The target is an archaeal NADPH-dependent FMN reductase-like domain-containing protein.

Target sequence: MSWTLVIGYSGTGKTLEIISKVLEALKNRETPFIYRSPSQVSPSEFIEAKSLILITPTYLDYMPGELKSMFDRLYYDIYRKVDGKPTSIIVTCGEKESGYECLKSILHIAKMLKLKVIDTKVILEDDTPSFQG

Starting minibinder sequence: QKKITPEDVQEVIDLLEKGDDKGLFKKIKELIKKNQDFAEFILINLNMDKEEMIKDLEKYKEELKQ

Backbone model:
């Protein structure tokens, strides 16, 4: 498959701004993409995408419950069908240490699914970096 | 969240018709501060069929005029 699946839990306007910047960068590079909230993702979209970008805020030192629910819903349908899929993870946070805990929670599931994590970013909400395509 | 106006929707339609991606993302950034749900709707539909997206936006614009 030729497209990137961008899964974003917007939660706040700050995270949605980061999602928008990522999608703009993909569009500028002419990379085909589909953007979904966690509740919208189907097993087939997850399996068929060439690569994944996960974008989420940090809630309570962990991933938001809605992102976890997506993984709970999808896990057994996608297990052993997504090995080696290139995956980037972007976490937003109010404090870096909390963001790293959120990232760890996602990385644990990524390891169970054998996703190929190729990039991670932890972004303070007061610090909105530019994204280079 | 502030109410989306028919003018907001028309502006998005115009940007899509022109293929003005820079202008579209600038407008999306403004909409995030005004109405996050509408901004996210646009983002969800960015790489769908442009004609289909414009049809959905025209329908929404007409609904706002009730």
């Amino acid at each position: 498959m030729s497209w990137t699946l961008v899964i974003g839990y917007s939660g706040t306007g700050k995270t949605l701004e980061i999602i928008s910047k990522v999608l703009e960068a993909l569009k500028n590079r002419e990379t085909p993409f589909i953007y979904r909230s966690p509740s919208q993702v189907s097993p087939s979209e997850f399996i068929e995408a060439k690569s994944l970008i996960l974008i989420t805020p940090t809630y309570l030192d962990y991933m938001p419950g809605e992102l976890k629910s997506m993984f709970d819903r999808l896990y057994y349908d996608i297990y052993r069908k997504v090995d080696g899929k290139p995956t980037s993870i972007i976490v937003t946070c109010g404090e870096k240490e909390s963001g790293y805990e959120c990232l760890k929670s996602i990385l644990h599931i990524a390891k169970m699914l054998k996703l190929k994590v190729i990039d991670t970013k932890v972004i303070l909400e007061d610090d909105t970096p530019s994204f280079q395509g | 969240q502030k109410k989306i106006t028919p003018e907001d929707v028309q502006e998005v339609i115009d940007l899509l018709e022109k293929g003005d991606d820079k202008g579209l993302f600038k407008k999306i950034k403004e909409l995030i501060k005004k109405n996050q749900d509408f901004a996210e709707f646009i983002l969800i539909n960015l790489n769908m069929d442009k004609e289909e997206m414009i049809k959905d936006l025209e329908k929404y614009k007409e609904e706002l005029k009730q």

All structures and binding changes described here are computed predictions, not laboratory measurements.

## Step 1: positions 25 and 36

The binder changes F to R at position 25 and Q to Y at position 36. F25, in helix 2, rests against target L23, E24 and K27; Q36, in helix 3, hydrogen-bonds to the target's G13 backbone and touches L16.

The variant is predicted to bind far less strongly than the running best, the starting design. It cannot be placed reliably on the target. Arginine may suit the neighborhood of L23 and K27 poorly, or tyrosine may crowd G13.

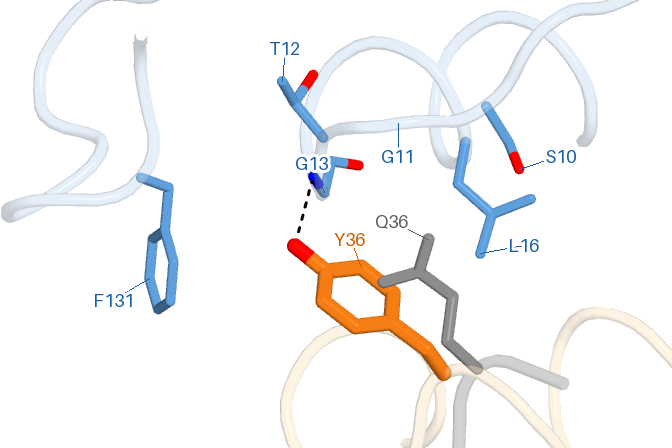
Q to Y at binder position 36, with the old side chain gray, the new one orange, and target residues including G13 and L16 blue. These views use one predicted model apiece and draw its polar contacts as dashes; the discussion ignores those that don't recur across predictions.

## Step 2: positions 39 and 43

Binder helix 3 takes A to L at position 39 and L to M at position 43. A39 only grazes target L16, while L43 sits among L16, S20, L23 and Y35.

Checked in silico, the pair looks like a large downgrade. No dependable binding arrangement emerges. Both mutations preserve hydrophobic character, so shape is the likelier problem, perhaps too much bulk at 39.

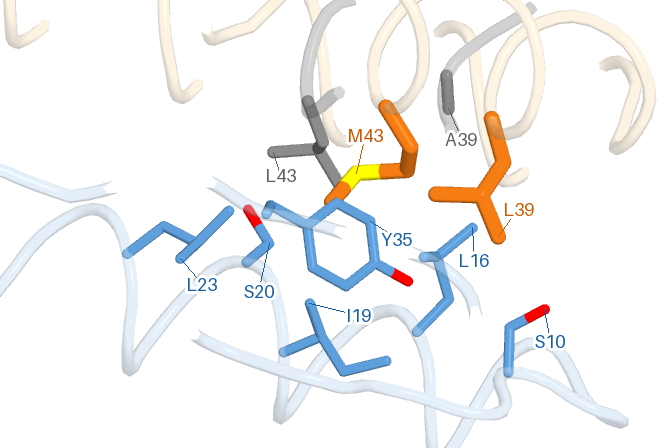
L to M at 43 and A to L at 39, overlaid on the earlier pose near target L16, L23 and Y35.

## Step 3: positions 25, 44 and 46

The binder mutations are F to Y at position 25, I to Y at position 44 and L to I at position 46. F25 meets target L23, E24 and K27, I44 meets Y35, and L46 meets L23 and F33.

Relative to the running best, predicted binding deteriorates sharply. Y25 loses target K27, Y44 trades Y35 for S37, and I46 keeps only F33. Binder D21 gains a salt bridge to K27, but E40 loses its hydrogen bond to target Y35 and L43 leaves L23. Loosening around L23 and Y35 probably outweighs the new charge pair.

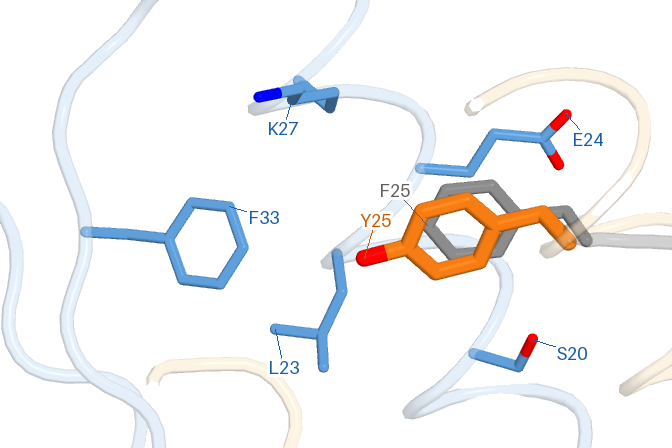
F to Y at 25, beside target L23, E24 and K27.

## Step 4: positions 29, 48 and 53

The binder changes K to L at position 29 in helix 2, M to R at position 48 in a loop, and M to F at position 53 in helix 4. None of the old residues touches the target consistently.

The computed effect on binding is favorable, and all three mutations enter the running best. L29 now leans on target E17, plausibly covering the nonpolar stem of the glutamate. R48 and F53 make no lasting target contact but could influence the binder's fold, so the credit cannot be assigned to L29 alone.

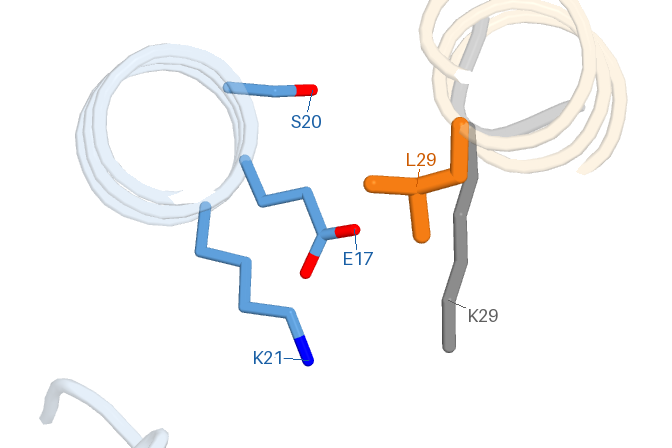
K to L at 29, near target E17, S20 and K21.

## Step 5: positions 25 and 32

Binder helix 2 takes F to K at position 25 and I to K at position 32. F25 covers target L23, E24 and K27, and I32 covers G13, L16 and E17.

With these mutations, the modelled complex weakens greatly, and the binder's placement becomes uncertain. Nearby glutamates might seem to invite lysine, but this helix face probably depends more on nonpolar contact, and burying a charge is costly.

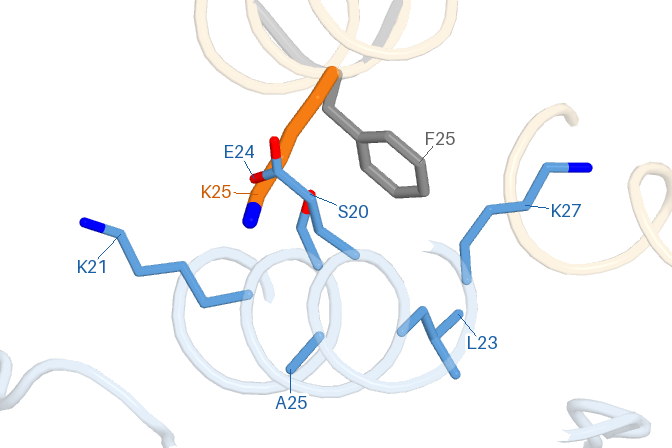
F to K at 25, overlaid on the earlier pose near target L23, E24 and K27.

## Step 6: positions 39 and 44

The binder changes A to I at position 39 and I to V at position 44. A39 brushes target L16, and I44 touches Y35 and Q40.

The prediction is that this variant binds less strongly than the running best. I39 reaches target L16, V44 keeps both partners, and binder L29 picks up K21. However, binder E40 loses L16, and L43 loses L16 and S20. The branched side chain at 39 may make its contact by pushing its neighbors away.

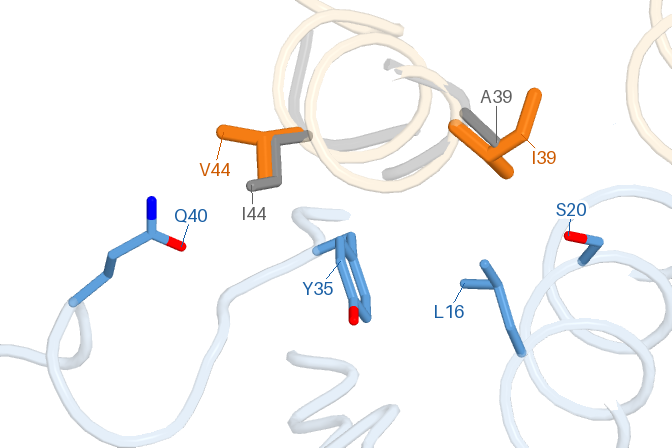
I to V at 44 and A to I at 39, with target L16, S20, Y35 and Q40.

## Step 7: positions 39, 44 and 46

Binder helix 3 takes A to F at position 39, I to N at position 44 and L to M at position 46. A39 lies just within reach of target L16, I44 meets Y35 and Q40, and L46 meets F33.

In silico, this looks like a severe downgrade. The model finds no convincing fit. A ring at 39 could crowd the interface, while asparagine offers target Y35 little nonpolar surface.

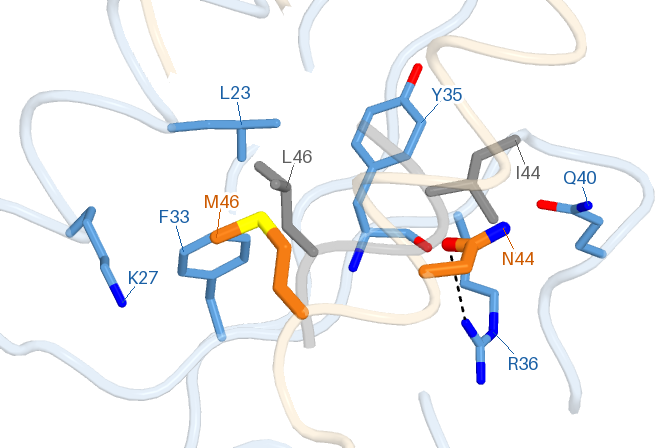
I to N at 44 and L to M at 46, near target F33, Y35 and Q40.

## Step 8: positions 32 and 36

The binder mutations are I to V at position 32 and Q to I at position 36. I32 touches target G13, L16 and E17; Q36 touches L16 and hydrogen-bonds to the G13 backbone.

Predicted binding deteriorates relative to the running best. Both new residues contact G13 and L16, but V32 falls short of E17, and isoleucine's side chain cannot make the hydrogen bond. Either loss could contribute.

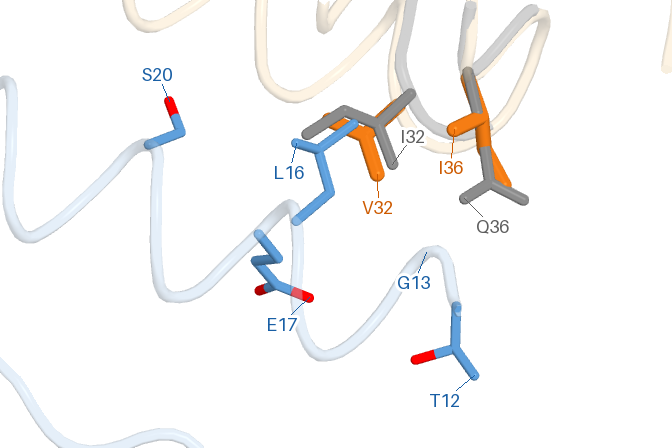
I to V at 32 and Q to I at 36, facing target G13, L16 and E17.

## Step 9: positions 32, 40 and 47

The binder changes I to T at position 32, E to K at position 40 and N to H at loop position 47. I32 spans target G13, L16 and E17. E40 hydrogen-bonds to S10 and Y35 and lies against L16 and Y35, while N47 touches I34.

The computed call is neutral, and the mutations are not carried forward. T32 retains only L16, K40 merely skims S10, L16 and Y35, and H47 keeps I34. These thinner contacts do not explain the result, which suggests that neither isoleucine at 32 nor glutamate at 40 is indispensable.

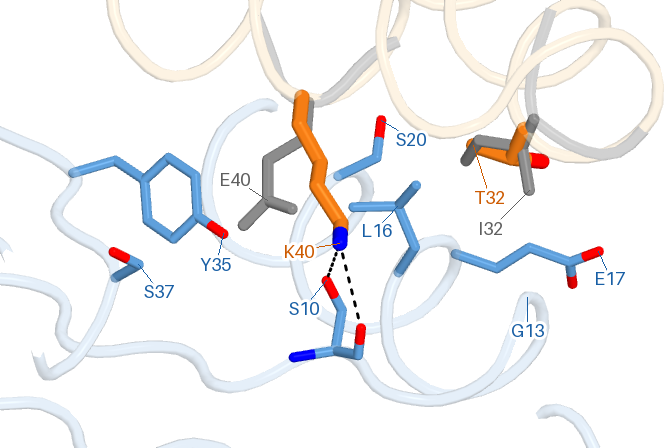
E to K at 40 and I to T at 32, near target S10, G13, L16 and Y35.

## Step 10: positions 43 and 44

Binder helix 3 takes L to M at position 43 and I to M at position 44. L43 contacts target L16, S20, L23 and Y35, and I44 contacts Y35 and Q40.

Owing to this pair, the modelled complex strengthens, and the variant becomes the running best. The old contacts remain, while M43 adds target I19 and M44 adds S37. Long, flexible methionines seem to reach surface that the branched residues miss. M43 also appeared in step 2, which casts suspicion on leucine at 39 there, although the backgrounds differ.

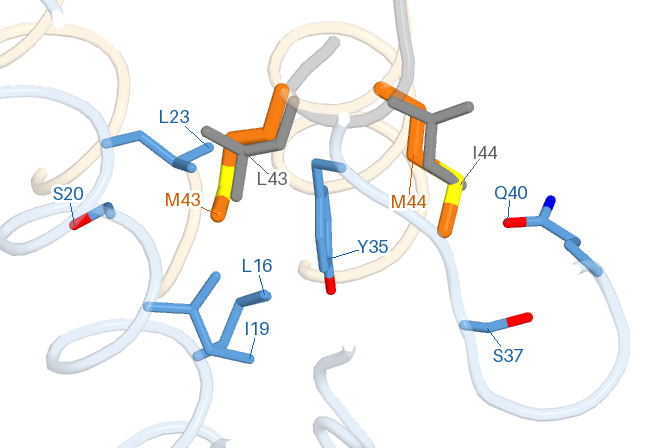
L to M at 43 and I to M at 44, with target L16, I19, Y35 and S37.

## Step 11: positions 40 and 46

The binder changes E to P at position 40 and L to E at position 46. E40 hydrogen-bonds to target S10 and Y35, and L46 rests on F33.

The variant is expected to bind much less strongly than the running best. It has no well-defined position on the target. Proline probably disrupts helix 3, and glutamate is a poor partner for the nonpolar ring of F33.

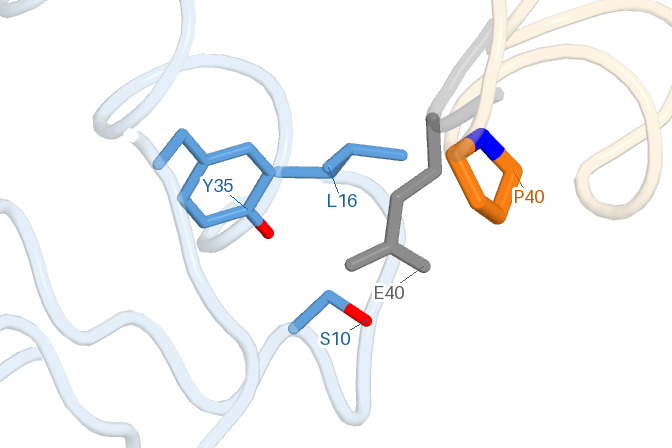
E to P at 40, overlaid on the earlier pose near target S10, L16 and Y35.

## Step 12: positions 28, 29 and 39

The binder mutations are I to N at position 28, L to R at position 29 and A to V at position 39. I28 grazes target S20, L29 touches E17, and A39 brushes L16.

Checked computationally, the set looks like a downgrade. N28 makes no regular target contact, and V39 presses on L16. R29 hydrogen-bonds to S20, touches K21 and forms a salt bridge with E24. Such exposed polar pairs compete with water and may not repay lost hydrophobic surface or added bulk at 39.

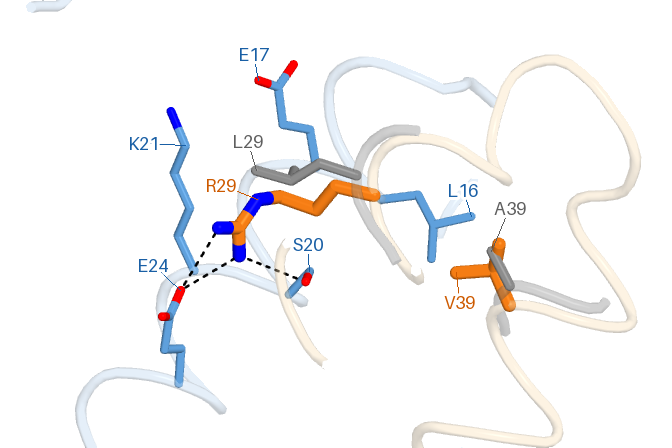
L to R at 29 and A to V at 39, near target L16, S20, K21 and E24.

## Step 13: positions 29 and 32

Binder helix 2 takes L to T at position 29 and I to A at position 32. Both old residues touch target E17, and I32 also meets G13 and L16.

Against the running best, predicted binding falls steeply. T29 keeps E17, while A32 holds only L16. Threonine at 32 had the same reduced reach in step 9 without a net penalty, so contacts alone do not explain this. Shrinking both side chains may remove too much buried surface.

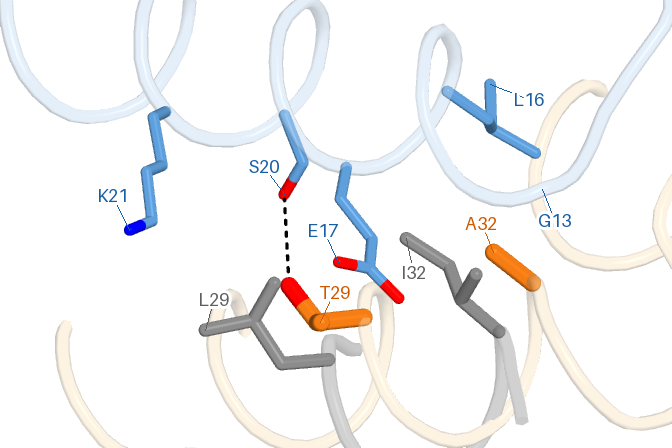
I to A at 32 and L to T at 29, beside target G13, L16 and E17.

## Step 14: positions 39, 43 and 46

The binder changes A to K at position 39, M to Y at position 43 and L to H at position 46. A39 skims target L16, M43 nestles among L16, I19, S20, L23 and Y35, and L46 touches F33.

The computed verdict is strongly unfavorable. No trustworthy complex forms in the model. All three mutations bring polar groups to a largely hydrophobic surface, and a rigid tyrosine may not fit where methionine bends.

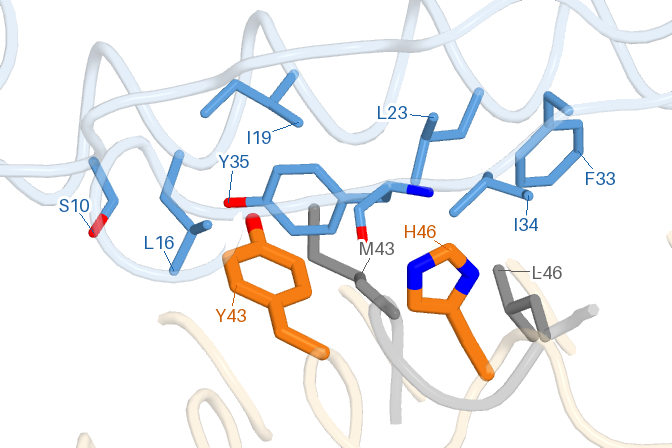
M to Y at 43 and L to H at 46, overlaid on the earlier pose near target I19, L23, F33 and Y35.

## Step 15: positions 39 and 44

The binder mutations are A to W at position 39 and M to Y at position 44. A39 makes glancing contact with target L16, and M44 lies along Y35, S37 and Q40.

With this pair, the predicted complex weakens markedly. W39 reaches target L16 and I19 and hydrogen-bonds to S20, while Y44 touches R36 and Q40 but leaves Y35 and S37. Binder I32 loses G13, and E40 loses L16 and its hydrogen bond to S10. The large rings appear to shift the binder out of its seat.

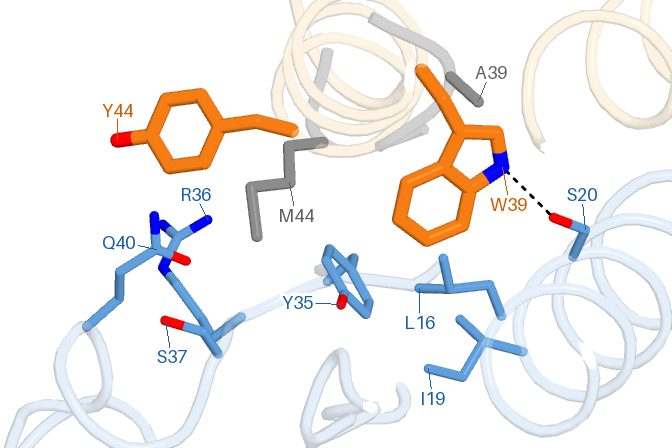
M to Y at 44 and A to W at 39, with target L16, I19, S20, R36 and Q40.

## Step 16: positions 36, 40 and 44

Binder helix 3 takes Q to F at position 36, E to M at position 40 and M to I at position 44. Q36 now touches just target L16, E40 hydrogen-bonds to S10 and Y35, and M44 meets Y35, S37 and Q40.

The model suggests far weaker binding than for the running best, and leaves the docking unresolved. Isoleucine at 44 served in earlier designs, so suspicion falls more on the ring at 36 or the nonpolar side chain at 40.

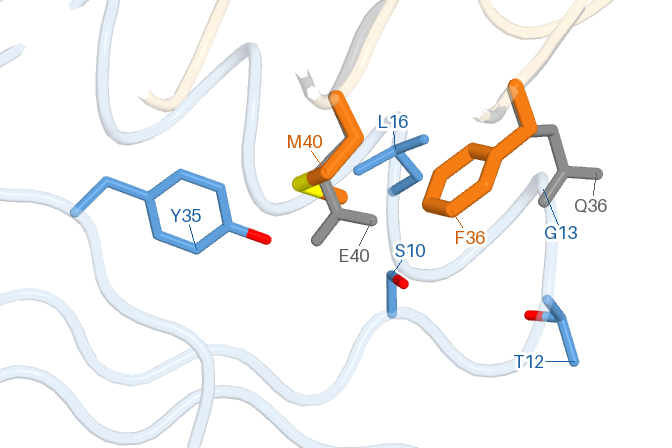
E to M at 40 and Q to F at 36, overlaid on the earlier pose near target S10, G13, L16 and Y35.

## Step 17: positions 40 and 43

The binder changes E to Y at position 40 and M to S at position 43. E40 bonds to the hydroxyls of target S10 and Y35, and M43 sits among L16, I19, S20, L23 and Y35.

In silico, the pair looks like a major downgrade. The binder finds no reliable placement. Serine probably leaves the hydrophobic patch unfilled, and tyrosine may be too bulky beside S10.

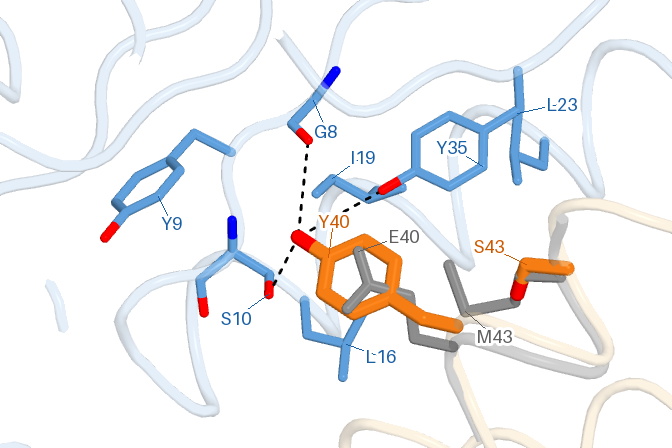
E to Y at 40 and M to S at 43, near target S10, L16, I19, L23 and Y35.

## What the target wants

The best design comes from step 10 and combines L29, M43, M44, R48 and F53. It is predicted to bind far better than the start, with a confidently modelled interface.

Final sequence: QKKITPEDVQEVIDLLEKGDDKGLFKKILELIKKNQDFAEFIMMNLNRDKEEFIKDLEKYKEELKQ

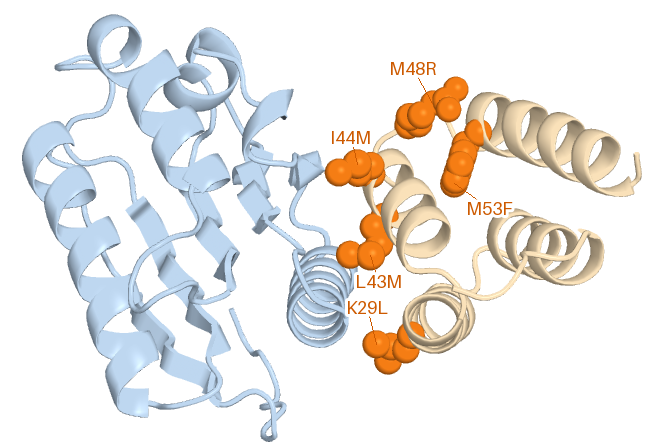
The final complex, with the target pale blue, the binder pale orange and the side chains that differ from the start as orange spheres.

The predictions favor nonpolar coverage of the target helix running from G13 to K27 and of the neighboring strand bearing F33 and Y35. On binder helix 2, that means phenylalanine at 25 against L23, E24 and K27, leucine at 29 against E17, and isoleucine at 32 against G13, L16 and E17. On helix 3, they favor flexible methionines, with 43 reaching among L16, I19, L23 and Y35 and 44 lying across Y35, S37 and Q40, plus leucine at 46 on F33.

Polar binder residues complete the interface: D21 by target K27, Q36 by L16, and E40 bonding to S10 and Y35, although one variant tolerates lysine at 40. Position 39 appears best left as alanine, since every variant that enlarges it is predicted to bind worse.

The predictions argue against charges at 25, 32 and 46, aromatic rings at 36, 39, 40, 43 and 44, proline within helix 3, and very small side chains at 32 and 43. Because mutations always come in groups here, these preferences for single positions remain inferences.